A methionine in a loop, just beyond a strand, is the most distinctive residue of this site on the DUF2147 domain-containing protein from the Sinorhizobium/Ensifer group. The binder was an antibody Fv. Every structure and binding outcome described here came from computational prediction rather than measurement.

Target sequence: MKIVIRRMMMATAVMLLTTGAAHADPIEGDFRTPKTGATAKVAACGASFCMTYTSGAFNGKQFAAFASTGNGKYSGKLIDFTNGGKEYTGKAEIAGSDIKVSGCVMGGLVCKDEIFKRL

Starting Fv: VH: EVQLLESGGGLVQPGGSLRLSCAASGFTFNFDVMAWVRQAPGKGLEWVSRIMKDPSDTHYADSVKGRFTISRDNSKNTLYLQMNSLRAEDTAVYYCAGAWFYLDDDTFSPDFDMKEHWGQGTLVTVSS VL: DIQMTQSPSSLSASVGDRVTITCRASQSIDNYLAWYQQKPGKAPKLLIYKASTLQTGVPSRFSGSGSGTEFSLTISGLQPDDFATYYCQQLDDEPFTFGQGTKVEIK

A model of the two together, with the target as the first chain:
């Protein structure tokens, strides 16, 4: 899957803050896509976990909003900004320290996968 | 050539059970998705259920949910439909179908090509 | 559930005619629509998927078009083998519902 993931370092949110969040969901964190090197942040946003680019051409743009479905799995909406902002069914799964993010069509039957490497 | 062959149809009373089988031949059993589609006599097609290559990934039409169970045994190249609590409205020819999806790696979207195969169908009649 | 409505329910045509069958979805299904041909006593045969992609081995006289909610199947230069019932099916979201069918009969 060629979901472009970008990350911006929020200096003030360094706490993220990451290190003190004993109750943070395993999906949360900062990640890099293997293909472009773009970075993204995954953080709680209400009842969901939102994914936002933090570097590259779409820096600052939210491209996913996923809800937990249990057992380290998540689903929701995923946006492809390189295709006019087209929306897809999105899935994610915890993969060790990384997450696998999938863009899907046909109600989830046909998917492209990408491993977001935790930073 | 890929061939799918359904069996297990027959006459059953309301409230009864049947198990349909769909045997695949002519290749290694590796469909990305398999499905049951039914057609009542003189009527159109109705999607019933599908199962992915991962057999835990299933979905059902509301009309059969809780009564029918789809399963697949990849070592036997066979798809199953366990039908319980059968009703008169379940009377139909039941078709087995399978598909492969082929993805294009040079796009950002999950665009695909597809190949699909159908069996000949097996008749289930639910009648007193 | 996404409802699929085909039009017409039936039509009569002669060999050589151009016929068009339409299918409307109750909500946008993007291009995730398939067309099937079914002859009496036989399983359906996939003709077109993704609205306009012709399945391998299907004659080029079959074509599909549309996106969103409105779709059509066109047969250009109808042949004796084409007299059958045609179904659309949406493949955007489960349950993957079919249209009610269109019977194409010899005039």
């Amino acid at each position: 899957m060629k979901i472009v993931i970008r990350r911006m370092m929020m200096a003030t949110a360094v706490m993220l803050l990451t290190t003190g969040a004993a109750h943070a969901d395993p999906i949360e964190g900062d990640f890099r896509t293997p293909k472009t090197g773009a970075t993204a942040k995954v953080a709680a946003c209400g009842a969901s976990f939102c994914m936002t680019y933090t570097s590259g051409a779409f820096n600052g743009k939210q491209f996913a909003a996923f809800a937990s479905t249990g057992n380290g799995k998540y689903s929701g909406k995923l946006i492809d900004f390189t295709n006019g902002g087209k929306e897809y069914t999105g899935k994610a799964e915890i993969a060790g320290s990384d997450i696998k993010v999938s863009g899907c069509v046909m109600g989830g039957l046909v998917c492209k996968d990408e491993i977001f490497k935790r930073l | 050539e890929v061939q799918l062959l359904e069996s297990g149809g027959g006459l059953v009373q309301p409230g009864g059970s049947l198990r349909l089988s769909c045997a695949a031949s002519g290749f290694t059993f590796n469909f990305d998705v398999m499905a049951w589609v039914r057609q009542a006599p003189g009527k159109g097609l109705e999607w019933v259920s599908r199962i992915m290559k991962d057999p835990s990934d299933t979905h059902y039409a509301d009309s059969v949910k809780g009564r029918f169970t789809i399963s697949r045994d990849n070592s036997k190249n066979t798809l199953y439909l366990q039908m319980n609590s059968l009703r008169a409205e379940d009377t139909a020819v039941y078709y087995c179908a399978g598909a492969w999806f082929y993805l294009d790696d040079d796009t950002f979207s999950p665009d695909f090509d597809m190949k699909e195969h159908w069996g000949q169908g097996t008749l289930v009649t639910v009648s007193s | 559930d996404i409802q699929m409505t085909q039009s017409p329910s039936s039509l009569s045509a002669s060999v050589g005619d151009r016929v068009t069958i339409t299918c409307r979805a109750s909500q946008s299904i993007d291009n995730y629509l398939a067309w099937y041909q079914q002859k009496p006593g036989k399983a359906p045969k996939l003709l077109i998927y993704k609205a306009s992609t012709l399945q391998t081995g299907v004659p080029s006289r079959f074509s599909g078009s549309g996106s969103g909610t409105e779709f059509s199947l066109t047969i250009s230069g109808l042949q004796p083998d084409d007299f059958a019932t045609y179904y659309c099916q949406q493949l955007d979201d489960e349950p993957f519902t079919f249209g009610q069918g269109t019977k194409v009969e010899i005039k």

Numbering is sequential along each chain. H: and L: mark the antibody's heavy and light chains, and residues without a prefix belong to the target.

In the starting model, that methionine, Met106, lay against H:Phe101, H:Phe112, L:Leu91 and L:Phe96. Its neighbours Val105, Leu109 and Val110 extended the nonpolar surface, while the long CDR-H3 loop reached across to Asp80, Tyr88 and Lys112.

## Mutant 1: H:Arg50 and H:Asp105

The edits were H:arginine 50 to glutamine and H:aspartate 105 to asparagine. The CDR-H2 arginine had rested on Leu109, and the CDR-H3 aspartate had grazed Lys2 and Lys112.

This variant was predicted to bind worse than the starting design. The pose shifted, H:Gln50 hardly reached Leu109, and L:Phe96 lost that residue. H:Asn105 lay near Lys35 and Lys112 without a charge to attract them. Either change could have been responsible.

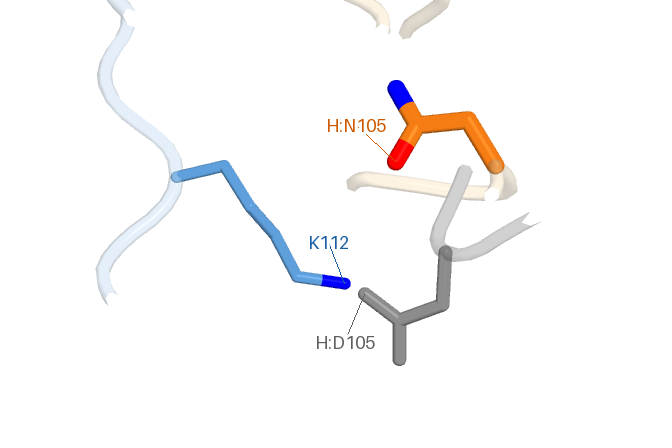
H:aspartate 105 to asparagine near Lys112, with the old binder overlaid on the new pose, the old side chain gray, the new one orange and target residues blue. Each close-up shows one of several predicted models, with close polar atoms joined by dashes; the discussion ignores those that don't recur across predictions.

## Mutant 2: L:Tyr32 and L:Leu91

L:tyrosine 32 to glutamine, in CDR-L1, came with L:leucine 91 to asparagine, in CDR-L3. The old residues had touched Val105 and Met106, respectively.

Predicted affinity was roughly maintained, and the starting design was kept. L:Gln32 only brushed Val105 and Met106, but L:Asn91 still lay against Met106, suggesting that this edge tolerated polar side chains at this stage.

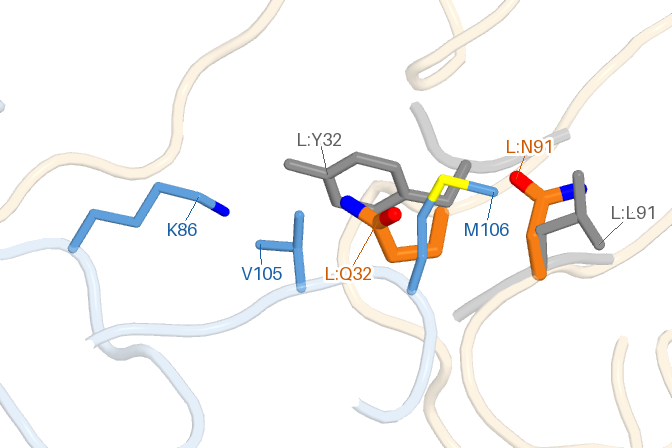
L:tyrosine 32 to glutamine and L:leucine 91 to asparagine, with Lys86, Val105 and Met106.

## Mutant 3: H:Phe112 and L:Asp30

H:phenylalanine 112 to tyrosine was paired with L:aspartate 30 to glutamate. The CDR-H3 ring had covered Val105, Met106 and Val110, and the CDR-L1 aspartate had formed a salt bridge with Lys86.

Swapped into the starting design, these edits impaired modelled binding. H:Tyr112 lost Val110, and the longer L:Glu30 lost the salt bridge. A hydroxyl may have been unwelcome on the nonpolar patch, but the two effects could not be separated.

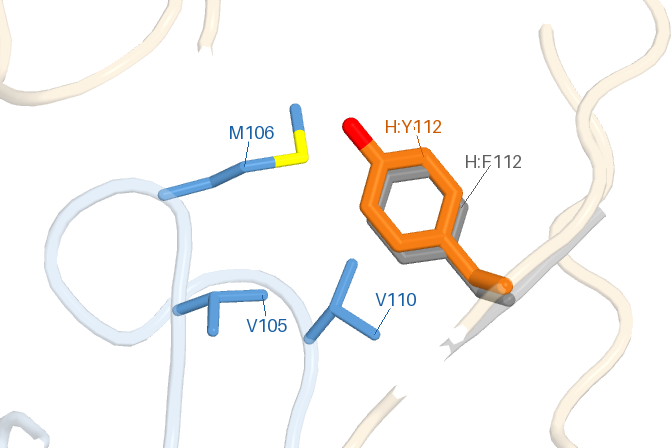
H:phenylalanine 112 to tyrosine, with Val105, Met106 and Val110.

## Mutant 4: H:Leu103 and H:Pro110

Both edits fell in CDR-H3: H:leucine 103 to methionine and H:proline 110 to tyrosine. The leucine had leaned on Lys112, and the proline on Tyr88, Gly103, Cys104 and Val105.

With these edits, computed affinity stayed about where it was, and neither was kept. H:Met103 added Val110 and Cys111, while H:Tyr110 reached Cys111 and Lys112 and hydrogen-bonded to the Gly103 backbone. However, the pose moved, separating H:Arg50 from Leu109 and H:Phe112 from Val105. Gains and losses may have cancelled.

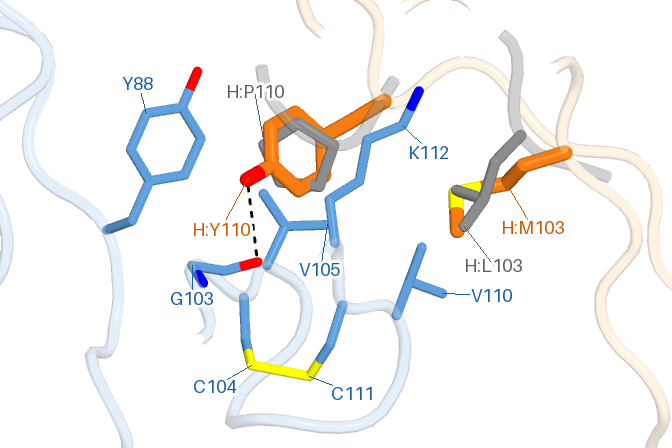
H:proline 110 to tyrosine and H:leucine 103 to methionine, with Tyr88, Gly103, Val110, Cys111 and Lys112.

## Mutant 5: H:Phe108 and H:Pro110

H:phenylalanine 108 to leucine accompanied H:proline 110 to leucine. The phenylalanine had lain against Asp80, and the proline against Tyr88 and the stretch from Gly103 to Val105.

Relative to the starting design, the predicted interaction was stronger, and both edits were carried forward. H:Leu108 met Lys35 and Thr36. H:Leu110 kept the proline's partners, added Cys111 and Lys112, and made a backbone hydrogen bond to Tyr88. L:Tyr32 also gained a hydrogen bond to Lys86. Leucine probably filled the surface beside Gly103 well, and replacing proline freed a backbone NH, though neither edit was tested alone.

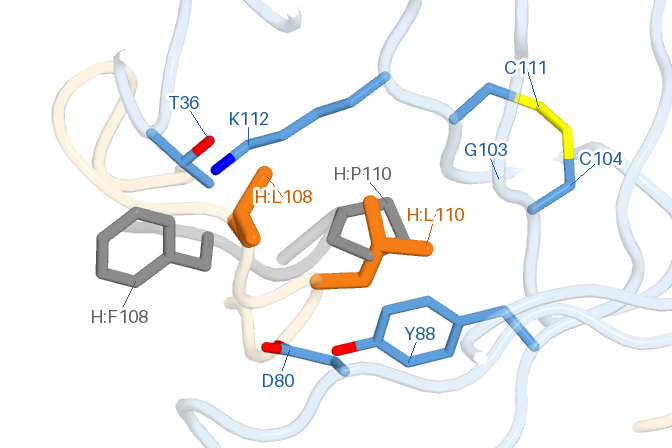
H:proline 110 to leucine and H:phenylalanine 108 to leucine, with Thr36, Asp80, Tyr88, Gly103 and Cys111.

## Mutant 6: H:Phe101 and H:Leu110

The edits were H:phenylalanine 101 to tyrosine and H:leucine 110 to alanine. The CDR-H3 phenylalanine had touched Met106, Leu109 and Val110, while the leucine spanned the strands from Tyr88 to Lys112.

The variant was predicted to bind far worse than the best design so far. H:Ala110 retained only Cys104 and Val105, and H:Tyr101 lost Leu109. A methyl group was probably too small to cover the strands, although the added hydroxyl may have shared the blame.

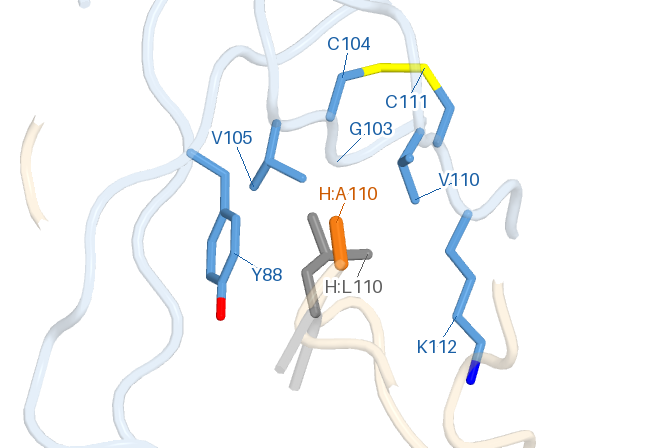
H:leucine 110 to alanine, with Tyr88, Gly103, Cys104, Val105 and Cys111.

## Mutant 7: H:Leu103 and L:Phe96

H:leucine 103 to tryptophan came with L:phenylalanine 96 to valine. The leucine had contacted Val110 and Lys112, and the CDR-L3 phenylalanine Met106 and Leu109.

Predicted affinity decreased. H:Trp103 added Cys111, but L:Val96 made no lasting contact, and H:Leu110 slipped off Cys104 and Val105. Valine was probably too short, and the bulky indole may also have disturbed CDR-H3.

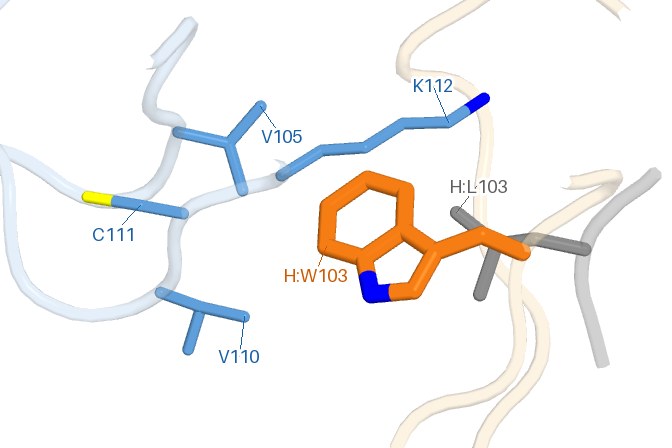
H:leucine 103 to tryptophan, with Val105, Val110, Cys111 and Lys112.

## Mutant 8: H:Phe112 and L:Asp30

H:phenylalanine 112 to glycine and L:aspartate 30 to glycine removed the side chains that had met Met106 and Val110 and paired with Lys86.

Introduced into the best design so far, they severely impaired computed binding. The complex could not be placed reliably, so no new contacts could be assigned. Lost packing, lost charge pairing and looser loops were all plausible causes.

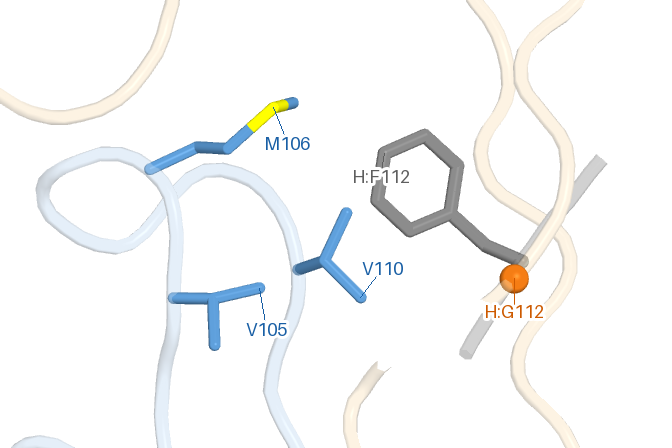
H:phenylalanine 112 to glycine, overlaid on the earlier pose beside Val105, Met106 and Val110.

## Mutant 9: L:Tyr32

The only edit was L:tyrosine 32 to isoleucine. The tyrosine had hydrogen-bonded to Lys86 while lying on Val105 and Met106.

With isoleucine, predicted affinity fell. L:Ile32 just skimmed Met106 and could not replace the hydrogen bond. Glutamine had been tolerated in mutant 2, before that bond appeared, so the tyrosine's value may have depended on the surrounding design.

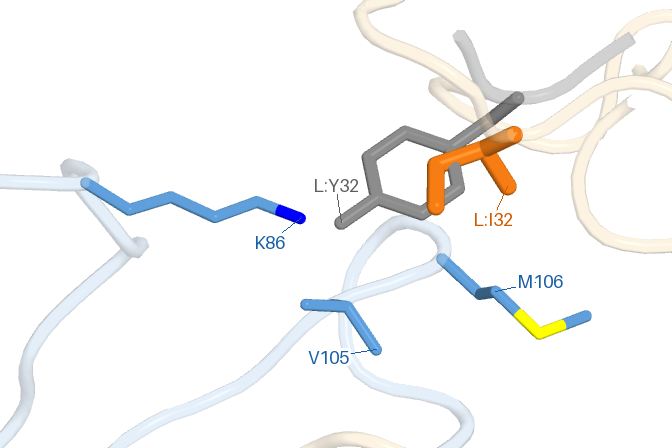
L:tyrosine 32 to isoleucine, with Lys86, Val105 and Met106.

## Mutant 10: H:Arg50 and H:Phe112

H:arginine 50 to phenylalanine was combined with H:phenylalanine 112 to valine. The arginine now only grazed Gly107 and Leu109, while the ring at H:112 sat on Met106 and Val110.

Relative to the best design so far, the modelled interaction was weaker. H:Phe50 settled on Leu109, but H:Val112 reached only Val110, and L:Tyr32 lost its bond to Lys86. The new ring apparently did not make up for those losses.

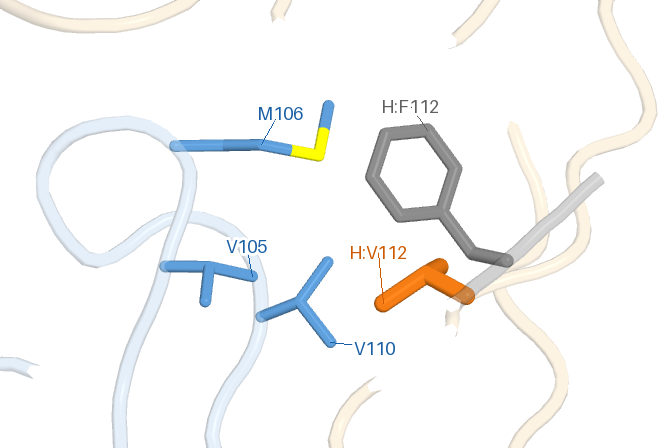
H:phenylalanine 112 to valine, with Val105, Met106 and Val110.

## Mutant 11: H:Leu108 and H:Phe112

The edits were H:leucine 108 to tyrosine and H:phenylalanine 112 to methionine. The leucine had touched Lys35 and Thr36, and the phenylalanine Met106 and Val110.

This variant was predicted to bind much worse. Both new residues kept those partners, although H:Phe101 lost Leu109, H:Leu110 lost Cys111 and L:Tyr32 lost Met106. The contacts did not readily explain so large a drop.

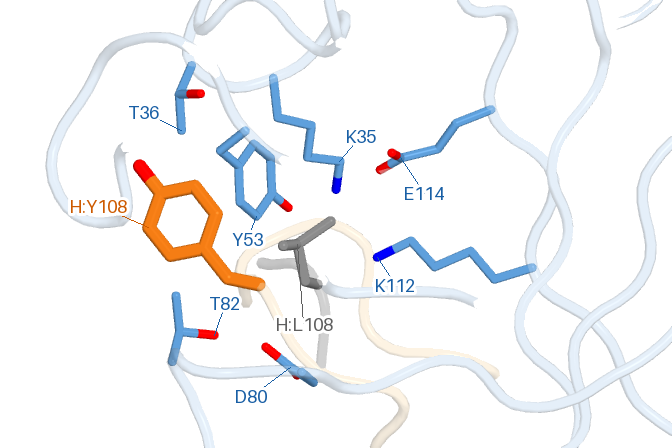
H:leucine 108 to tyrosine, with Lys35, Thr36, Asp80 and Glu114.

## Mutant 12: L:Glu94

L:glutamate 94 to leucine altered a CDR-L3 residue that had only just reached Gly107.

Computed affinity was essentially maintained, and the edit was not kept. L:Leu94 was equally peripheral, which probably explained why exchanging a charge for a hydrocarbon mattered little.

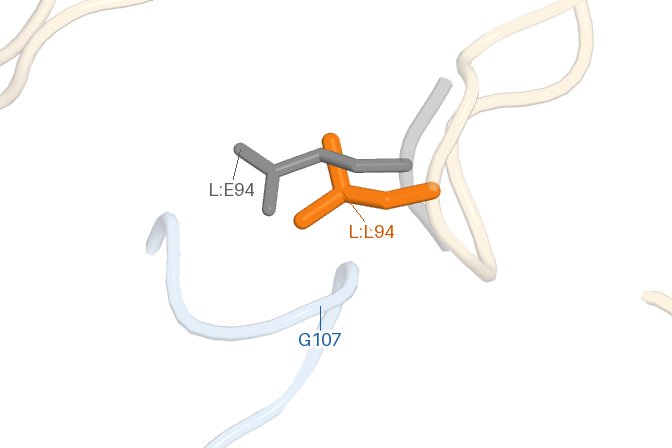
L:glutamate 94 to leucine, with Gly107.

## Mutant 13: L:Tyr32

L:tyrosine 32 to arginine replaced the residue that bonded to Lys86 and covered Val105 and Met106.

Swapped into the best design so far, it impaired predicted binding. L:Arg32 held only Val105. Like isoleucine, it lost the Lys86 bond, and its positive charge may have been unfavorable near that lysine.

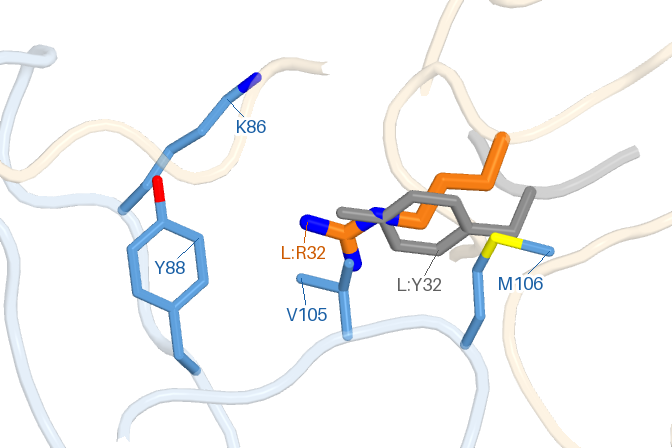
L:tyrosine 32 to arginine, with Lys86, Tyr88, Val105 and Met106.

## Mutant 14: H:Asp105 and H:Thr107

H:aspartate 105 to glutamate came with H:threonine 107 to aspartate, both in CDR-H3. The aspartate had brushed Lys112, and the threonine had made a backbone hydrogen bond to it.

With these edits, predicted affinity rose, and both were carried forward. H:Asp107 hydrogen-bonded to Thr33, Thr36 and the backbone of Lys35 and Thr36, while H:Glu105 only skirted Lys35 and Lys112. H:Asp106 took up a backbone bond to Lys112, and H:Leu108 reached Phe63. A carboxylate suits a loop offering hydroxyls and backbone NH groups, which may have outweighed repulsion from nearby Glu114, but the edits were only tested together.

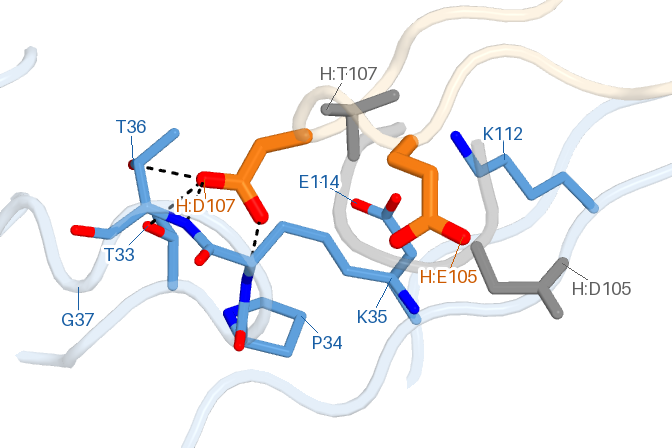
H:threonine 107 to aspartate and H:aspartate 105 to glutamate, with the old binder overlaid on the new pose beside Thr33, Lys35, Thr36 and Glu114.

## Mutant 15: H:Ser109

The edit was H:serine 109 to leucine. This CDR-H3 serine had hydrogen-bonded to Asp80 and, through the backbone, to Lys112.

Relative to the best design so far, the computed interaction was far weaker. H:Leu109 lay on Tyr88, Gly103 and Lys112 without either bond. The pose shifted, breaking the bonds from H:Asp104 to Lys112 and from H:Asp107 to Thr33. A small polar residue was probably needed to keep the loop seated.

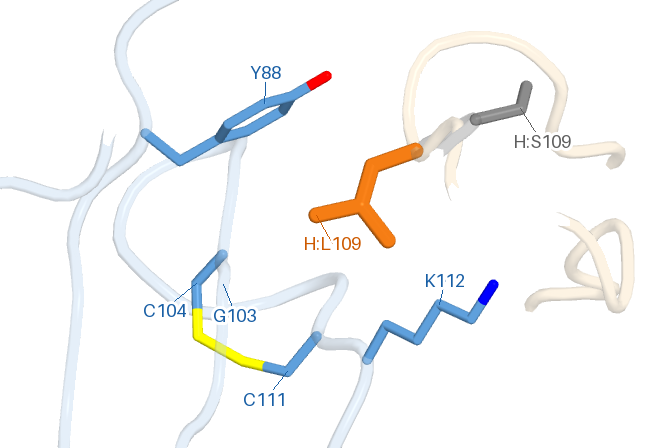
H:serine 109 to leucine, with the old binder overlaid on the new pose beside Tyr88, Gly103 and Lys112.

## Mutant 16: H:Leu103

H:leucine 103 to phenylalanine changed a residue that had rested on Val110 and Lys112.

The variant was predicted to bind better and became the best design so far. H:Phe103 kept both partners and added Val105 and Cys111, while H:Ser109 gained a hydrogen bond to Thr82. The ring probably covered the nonpolar patch more fully. Methionine and tryptophan, each tried alongside another edit, had not reached Val105.

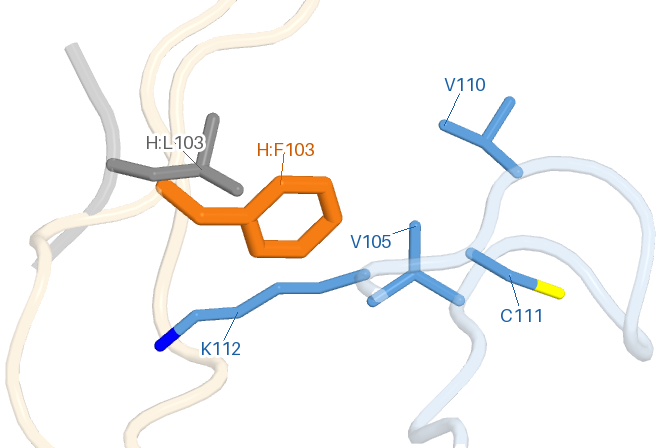
H:leucine 103 to phenylalanine, with Val105, Val110, Cys111 and Lys112.

## Mutant 17: H:Phe112

H:phenylalanine 112 to leucine was made alone. By this point the ring lay against Val105.

Predicted affinity decreased sharply. H:Leu112 touched Met106 instead, and H:Phe103 also lost Val105. The original ring may have supported neighbouring CDR-H3 residues as well as touching the target, consistent with the setbacks in every mutant that replaced it.

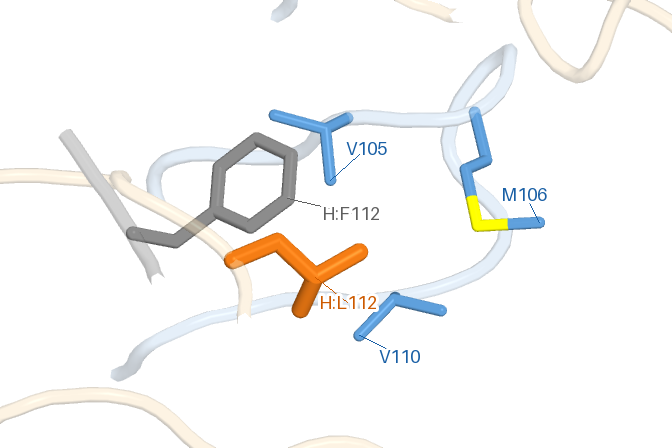
H:phenylalanine 112 to leucine, with Val105, Met106 and Val110.

## What the target favored

The best design overall was mutant 16, predicted to bind far better than the start, with a confidently modelled interface. It carried H:Phe103, H:Glu105, H:Asp107, H:Leu108 and H:Leu110, all in CDR-H3.

Final Fv: VH: EVQLLESGGGLVQPGGSLRLSCAASGFTFNFDVMAWVRQAPGKGLEWVSRIMKDPSDTHYADSVKGRFTISRDNSKNTLYLQMNSLRAEDTAVYYCAGAWFYFDEDDLSLDFDMKEHWGQGTLVTVSS VL: DIQMTQSPSSLSASVGDRVTITCRASQSIDNYLAWYQQKPGKAPKLLIYKASTLQTGVPSRFSGSGSGTEFSLTISGLQPDDFATYYCQQLDDEPFTFGQGTKVEIK

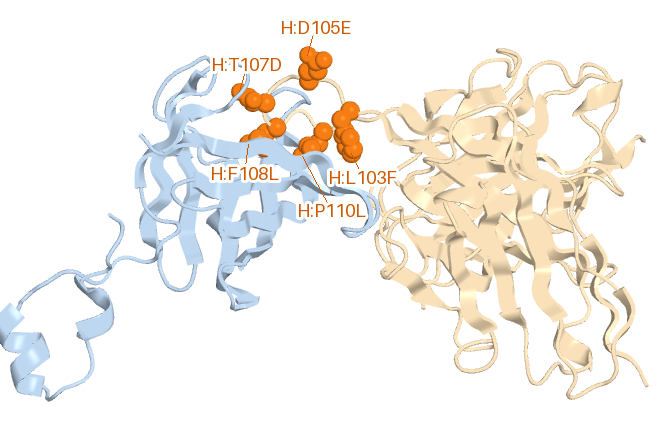
The final complex, with the target pale blue, the binder pale orange and side chains that differ from the start shown as orange spheres.

The predictions favored nonpolar cover from Val105 to Cys111, especially phenylalanine at H:103 and H:112, each supported by a single edit. H:Phe101, L:Leu91 and L:Phe96 completed that cover. Leucine suited H:110, over Tyr88 and Gly103, and H:108, which ended up against Phe63, Leu78 and Phe116, though these two arrived together.

Around that core, the models favored well-placed polar groups: H:Asp107 at the Thr33 to Thr36 loop, H:Glu105 in an eventual salt bridge with Lys35, L:Asp30 opposite Lys86, and a small H:Ser109 bonding to Thr82 and Lys112. Tyrosine was preferred to isoleucine or arginine at L:32, whereas L:94 appeared permissive.

The clearest things to avoid, according to the predictions, were replacing H:Phe112 and putting a bulky hydrophobic residue at H:109. Shrinking H:110 or L:96 also looked unfavorable, although that evidence came from paired edits.